# Designing a minibinder for a Chloroflexota DUF2442 protein

This site on a DUF2442 domain-containing protein from Chloroflexota poses a mixed chemical problem. An exposed strand edge needs backbone hydrogen bonds, while the surface around it intermingles hydrophobic side chains with acidic ones that are costly to strip of water.

Target sequence: MAIFIDPVAVEPRNGYRIWVRYEDGVEGELDLSHLAGEGVFKAWDDRAFFEGVHINEEGGCVSWGCPPGSDMELDVAPDTGYARLLGITRERISAMSDEDEFFAAVEQAQRARKLAVNA

Starting 74-residue binder: SKNLPMKRLVREVVSRDGYVASEEELKERIEESLKEEYGDKEKFTVEVKRLAPDAVHVIIRDENGKVVVNVVLI

The predicted pose of the binder on its target:
């Protein structure tokens, strides 16, 4: 079951950034440098691995798959990625306490984007 | 077949609750979603570890102990 729009395209960018486009045309760059270099995210320091980012259609998400020798997938939650591209900050998403708050923020941001695009 | 892929269920819970809820709360919500989707006949063990304010590691094992989901979600 898809609650939101799924991502349909992704491309790696310099540093720890990716460009993502969703089904409804929302697109932009996500900067993941705040996670880079620690723990499991050390895998991104292998540039070929980072640049292997792709759409996992079964899961409806942006994914790097598993680092070599690992069975642990590195993925972006589809709804969070979309919300960030709409301008809802990581900090605000992290502070949300329930699904209704998240969906309301996303709907408000979608409406504001549609108004700005059409103006 | 009739059910969402298990990884999709995990991602939906994490998108909804994952950055604020405790590891135990996330585990309980994922277990609840699995029960709703797969029923009581299939038993899963769920482990959740928070790696950062906006990153969680989820492992799900089937009743034989086989890992069926191993994912970090950001």
């Amino acid at each position: 079951m898809a609650i939101f729009i799924d991502p349909v395209a992704v491309e790696p960018r310099n540093g720890y950034r990716i460009w993502v486009r969703y089904e409804d045309g929302v697109e932009g760059e996500l900067d993941l440098s705040h996670l880079a270099g620690e723990g499991v995210f050390k895998a991104w320091d292998d540039r070929a691995f980072f640049e292997g980012v792709h759409i996992n259609e079964e899961g409806g998400c942006v994914s790097w798959g598993c680092p070599p020798g690992s069975d642990m997938e590195l993925d972006v939650a589809p709804d969070t990625g979309y919300a960030r591209l709409l301008g809802i900050t990581r900090e605000r998403i992290s502070a949300m306490s329930d699904e209704d708050e998240f969906f309301a923020a996303v709907e408000q941001a979608q409406r504001a984007r549609k108004l700005a695009v059409n103006a | 077949s009739k059910n969402l892929p298990m990884k999709r269920l995990v991602r939906e819970v994490v998108s909804r609750d994952g950055y604020v809820a405790s590891e135990e709360e996330l585990k309980e919500r994922i277990e609840e979603s699995l029960k709703e989707e797969y029923g009581d006949k299939e038993k899963f063990t769920v482990e959740v570890k928070r790696l950062a304010p906006d990153a969680v590691h989820v492992i799900i094992r089937d009743e034989n102990g086989k890992v069926v989901v191993n994912v970090v979600l950001i």

The binder begins with its first helix against the target and its third strand paired with that edge. Every structure and binding effect described here is computed, not measured. Each trial is compared with the working design, the best one up to that point.

## The paired strand and the first helix

Asn70Lys is predicted to impair binding. On the binder's third strand, Asn70 hydrogen-bonds to target Asp71, rests against Asp71 and Met72, and pairs its backbone with Glu73. Lysine trades the hydrogen bond to Asp71 for a salt bridge and keeps the rest. That looks attractive on an acidic surface, and the contacts do not explain the setback. Asn70 stays.

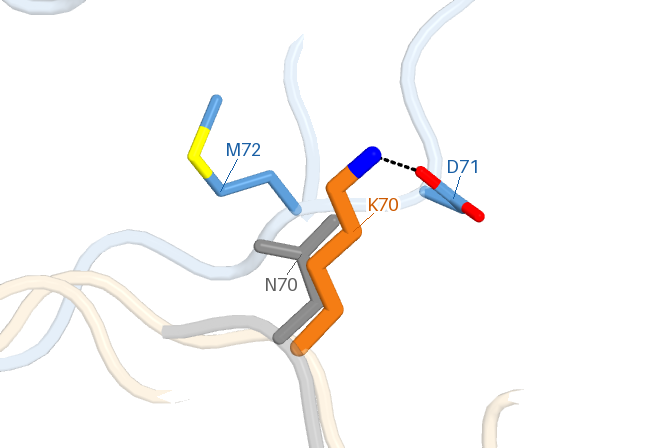
Asn70Lys is shown with the old side chain in gray, the new one in orange, and target Asp71 and Met72 in blue. Dashes in these pictures mark polar contacts in a single prediction; the text counts only contacts that most of the models share.

For Val72Asn, the prediction is also impaired binding. Binder Val72 nestles among target Phe41, Met72 and Leu74, while its backbone pairs with Glu73 and Asp75. Asparagine preserves the pairing but loses Phe41, and binder Val71 loses touch with target Asp75. A polar amide probably suits this hydrophobic patch poorly, and valine remains.

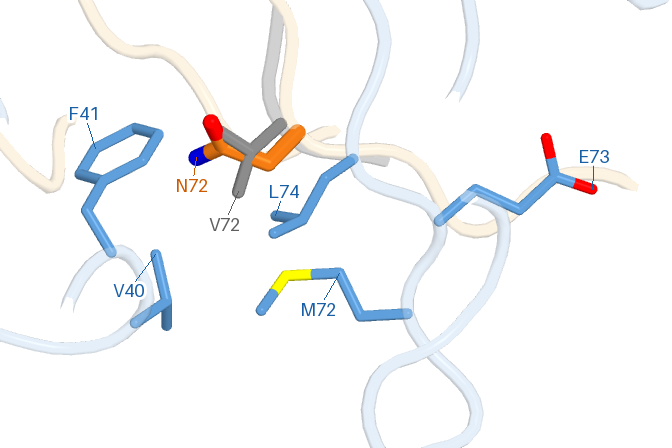
Val72Asn is shown with target Val40, Phe41, Met72, Glu73 and Leu74.

Glu12Gln leaves predicted binding about the same. Glu12, in the binder's first helix, has no lasting target contact. The neutral glutamine reaches target Phe4, but binder Tyr19 loses target Ile93. These shifts may offset each other, and the edit is not kept.

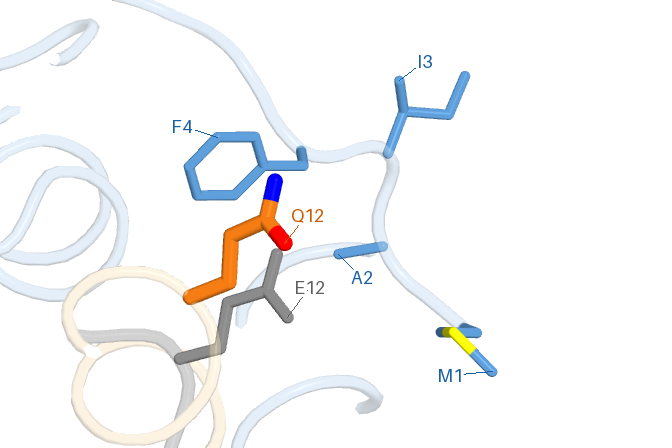
Glu12Gln appears beside target Met1, Ala2, Ile3 and Phe4.

Back on the strand, Val72Phe is predicted to impair binding. The ring retains valine's partners and adds target Val40, while binder Val20 picks up target Asp98. However, binder Ala55, on the second strand, loses target Phe41. The bulky ring may crowd a patch that Val72 and Ala55 otherwise share. Valine stays.

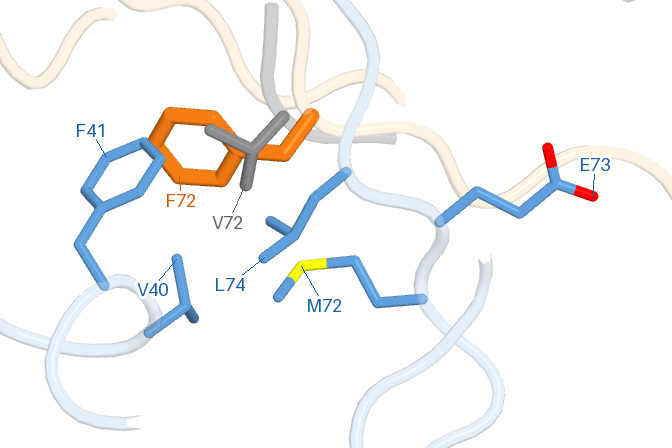
Val72Phe is drawn among target Val40, Phe41, Met72, Glu73 and Leu74.

Leu4Ile makes little difference to predicted binding. Neither hydrophobic isomer holds a target contact from this position early in the helix. Binder Arg11 gains contact with target Gly60, including a hydrogen bond to its backbone, without evident benefit. The edit is dropped.

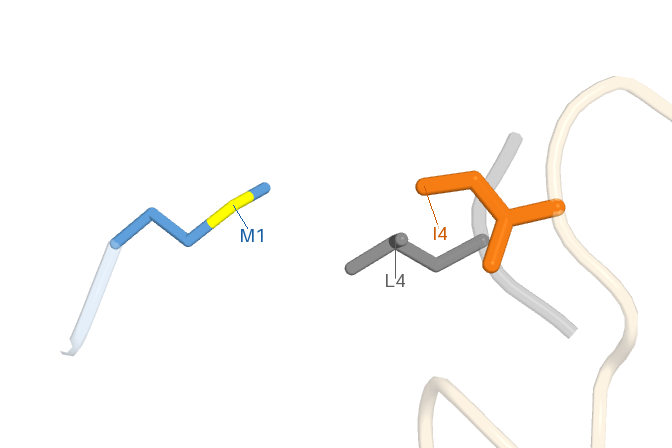
Leu4Ile is shown with target Met1.

With Asn70Glu, predicted binding is essentially unchanged. Glutamate keeps target Met72 and the backbone pairing but lets go of Asp71. Binder Ser15 gains a hydrogen bond to target Asp79, while binder Arg11 loses its links to target Gly59 and Pro78, and binder His57 loses target Met72. The hydrogen bond to target Asp71 thus seems dispensable, although Asn70 remains.

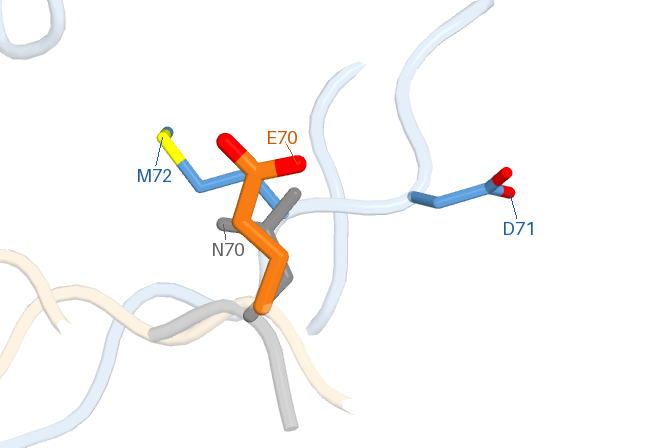
Asn70Glu appears with target Asp71 and Met72.

Ser15Asp is predicted neither to improve nor to impair binding appreciably. In the binder helix, Ser15 lies against target Asp79. Aspartate also reaches target Ala77 and Pro78 and hydrogen-bonds to the Asp79 backbone, but brings its negative charge close to that acid. Repulsion plausibly cancels the gain, and serine stays.

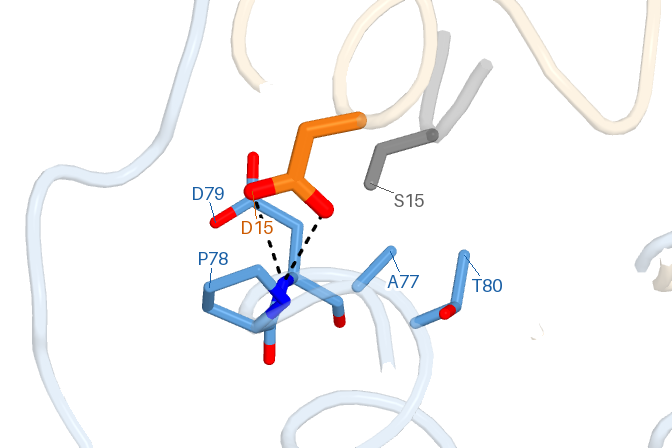
Ser15Asp is shown with target Ala77, Pro78, Asp79 and Thr80.

Ser15Val likewise leaves predicted binding level. Valine still touches target Asp79 and adds a hydrophobic contact with Phe102, while binder Val20 loses target Met96. Neither replacement at this position turns extra local contact into an advantage, and this one is also set aside.

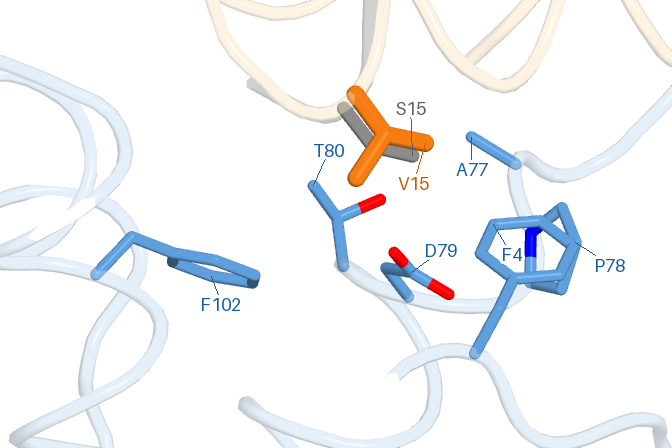
Ser15Val is drawn with target Phe4, Ala77 through Thr80, and Phe102.

Predicted binding holds steady with Val72Leu. Like phenylalanine, leucine adds target Val40 to valine's contacts, but it lets binder Ala55 stay against target Phe41. Together, the variants suggest that this position needs a hydrophobic side chain of moderate size. The working design is still the starting sequence.

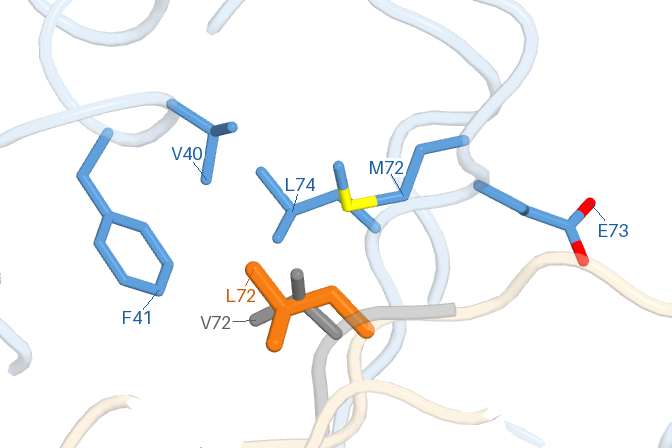
Val72Leu appears among target Val40, Phe41, Met72, Glu73 and Leu74.

## The binder's amino terminus and the strand edge

Leu4Glu is predicted to improve binding. Where leucine had no stable partner, glutamate hydrogen-bonds to target Asn56 and the Gly59 backbone, and lies against Glu58 and Gly59. Elsewhere, binder Val20 gains target Asp98, binder Arg11 loses its Gly59 hydrogen bond and Pro78 contact on the target, and binder Val71 loses target Glu73.

The new carboxylate sits near the target acids Glu58 and Glu73. Its hydrogen bonds, which neither a leucine nor an isoleucine side chain can make, apparently outweigh that repulsion. Glu4 enters the working design.

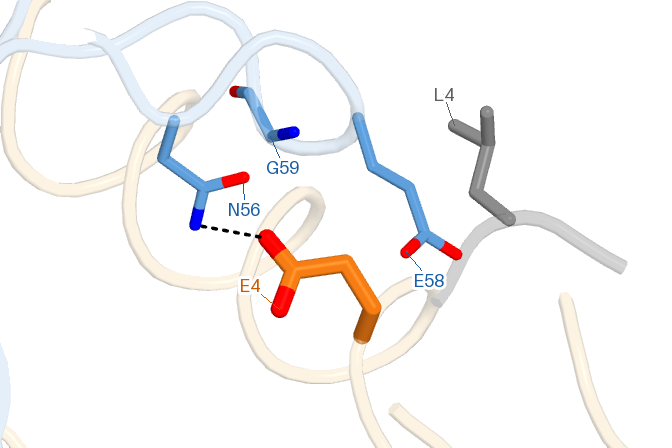
Leu4Glu is shown with target Asn56, Glu58 and Gly59, with the old binder overlaid on the new pose.

Repeated with Glu4 present, Asn70Lys is predicted to impair binding severely. Lysine again replaces the hydrogen bond to target Asp71 with a salt bridge. Binder Val71 regains target Glu73, but binder Glu4 and Ser15 lose hydrogen bonds to the backbones of target Gly59 and Asp79, respectively. These losses suggest that lysine here disturbs how the helix sits. It is not kept.

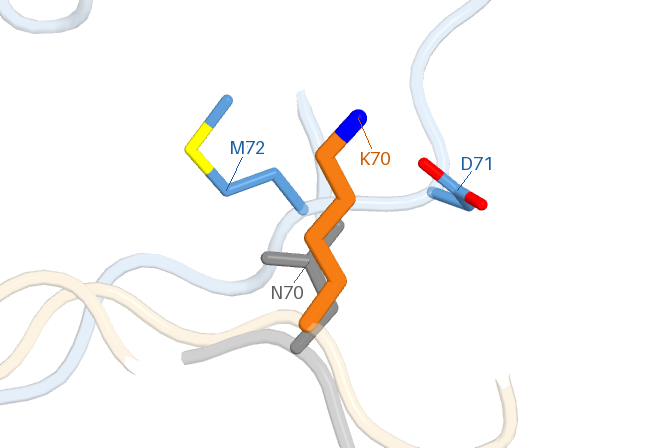
Asn70Lys is drawn beside target Asp71 and Met72.

Leu73Val has no clear effect on predicted binding. The shorter strand residue touches target Ala77 instead of Asp75, which binder Arg11 now contacts. Next door, binder Ile74 loses target Leu32 and Trp64. Either aliphatic residue seems acceptable, and leucine stays.

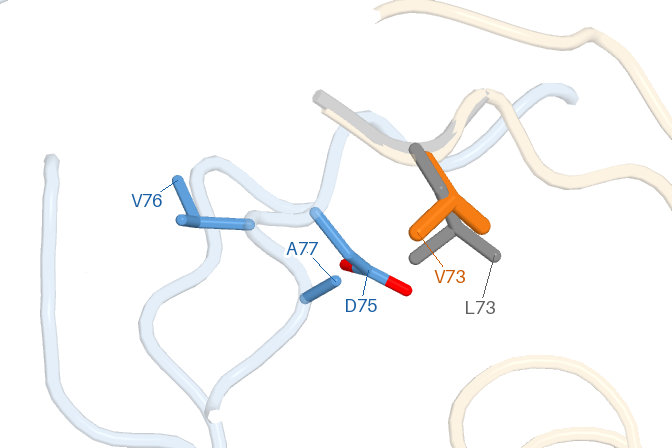
Leu73Val appears with target Asp75, Val76 and Ala77.

At the tip of the chain, Ser1Pro is predicted to impair binding. The backbone of binder Ser1 hydrogen-bonds to target Glu58, whereas proline rests against target Asp71. Losing that anchor may explain the cost, even though binder Glu4 is no longer close to the like charge of target Glu58. Serine is retained.

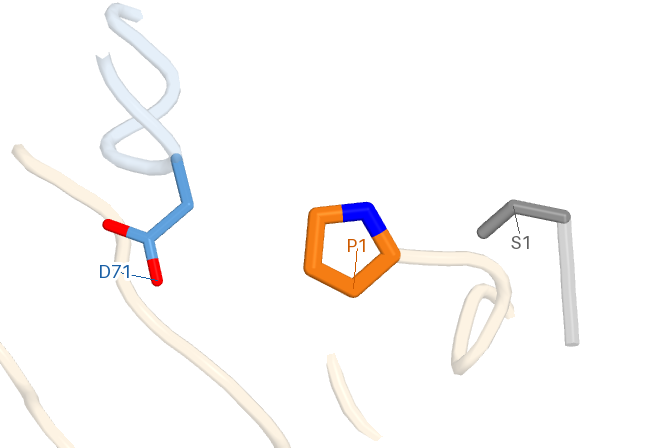
Ser1Pro is shown with target Asp71, with the old binder overlaid on the new pose.

Asn70Asp leaves predicted binding much as it was. Similar in shape to asparagine, aspartate keeps the backbone pairing and still touches target Asp71 and Met72, though without the hydrogen bond to Asp71. Binder Val71 gains target Glu73 and Asp75. An acid is again tolerated here, but is not carried forward.

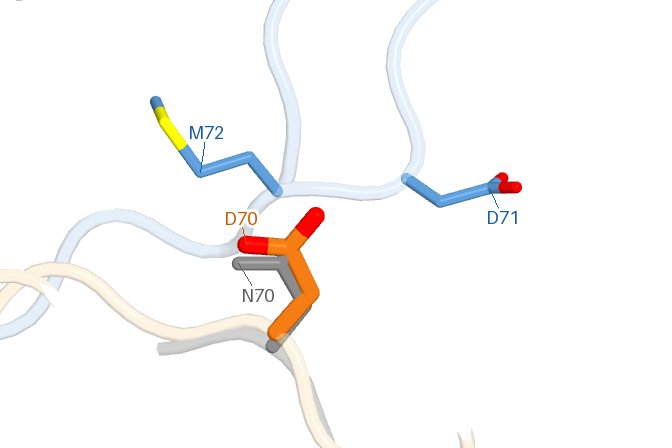
Asn70Asp appears beside target Asp71 and Met72.

## The helix-to-helix contact and the third strand

Arg16Phe is predicted to improve binding. Binder Arg16 formed a salt bridge with target Glu99 at the start, but in the working design it only leans on target Phe103. Phenylalanine settles among target Ile93, Met96, Asp98, Glu99 and Phe102. Despite the acids, this patch offers hydrophobic surface that a ring probably covers better than a flexible, charged arginine.

The neighbours adjust too. Binder Tyr19 gains target Arg90, binder Val20 moves from target Met96 and Asp98 to Ser94, and binder Ser15 shifts its hydrogen bond from the backbone of target Asp79 to its side chain. Phe16 joins Glu4 in the working design.

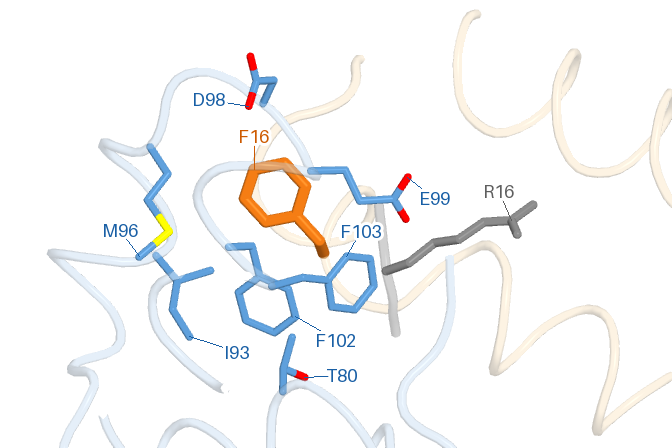
Arg16Phe is drawn with target Ile93, Met96, Asp98, Glu99, Phe102 and Phe103.

Asn70Tyr is predicted to impair binding greatly. Tyrosine gives up target Asp71, Met72 and the backbone pairing with Glu73, and merely grazes Asp75. Binder Glu4, His57 and Ile74 lose packing against target Gly59, Met72 and Trp64, respectively. Meanwhile, binder Arg8 gains a hydrogen bond to the backbone of target Glu57, and binder Glu12 meets target Phe4. Such widespread change suggests that the large ring forces the binder to shift. Asn70 stays.

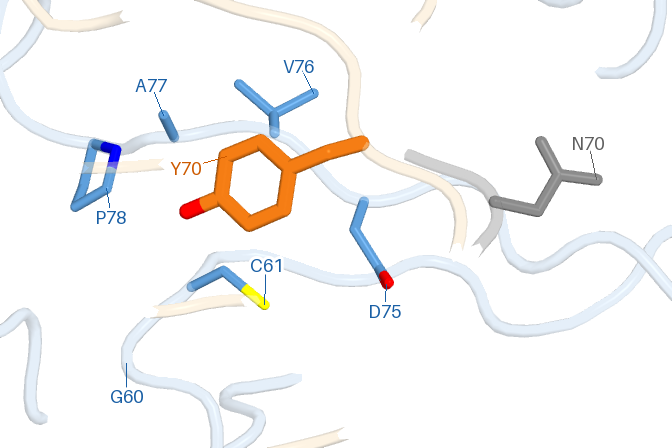
Asn70Tyr is shown with target Gly60, Cys61 and Asp75 through Pro78, with the old binder overlaid on the new pose.

## The whole interface

The best design overall is Leu4Glu + Arg16Phe. It is predicted to bind far better than the starting design, and its interface is modelled with confidence.

Final sequence: SKNEPMKRLVREVVSFDGYVASEEELKERIEESLKEEYGDKEKFTVEVKRLAPDAVHVIIRDENGKVVVNVVLI

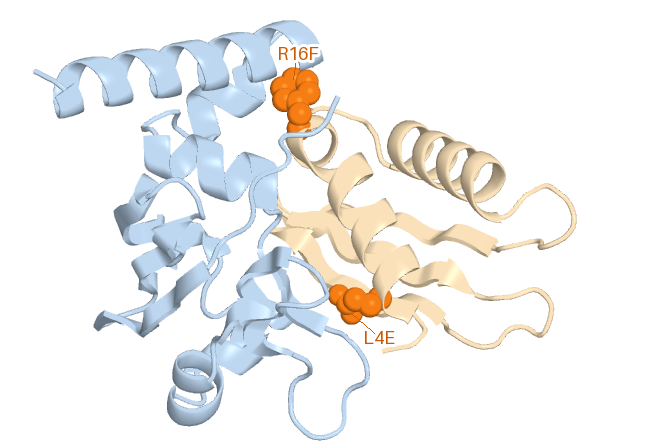
The final complex shows the target in pale blue, the binder in pale orange, and the Leu4Glu + Arg16Phe side chains as orange spheres.

The predictions favor a strand whose backbone at binder positions 70, 72 and 74 pairs with target Glu73, Asp75 and Ala77. Position 70 accepts asparagine, aspartate or glutamate, and position 72 suits valine or leucine. Binder Ile74, never varied, sits in a hydrophobic cluster that includes target Leu35, Phe41 and Trp44.

Along the binder helix, they favor a hydrogen-bond acceptor, glutamate, at position 4 and a hydrophobic ring, phenylalanine, at position 16. Binder Lys7, Arg8 and Arg11 form salt bridges with target acids, and Tyr19 lies against the target's helices, though no edit tests these residues. The replacements tried at binder positions 12, 15 and 73 make little difference.

The predictions argue against lysine or tyrosine at binder position 70, asparagine or phenylalanine at 72, and proline at 1. Charge alone is a poor guide on this acidic site: both retained edits make the binder more negative, and local hydrogen bonding and hydrophobic fit appear to matter more.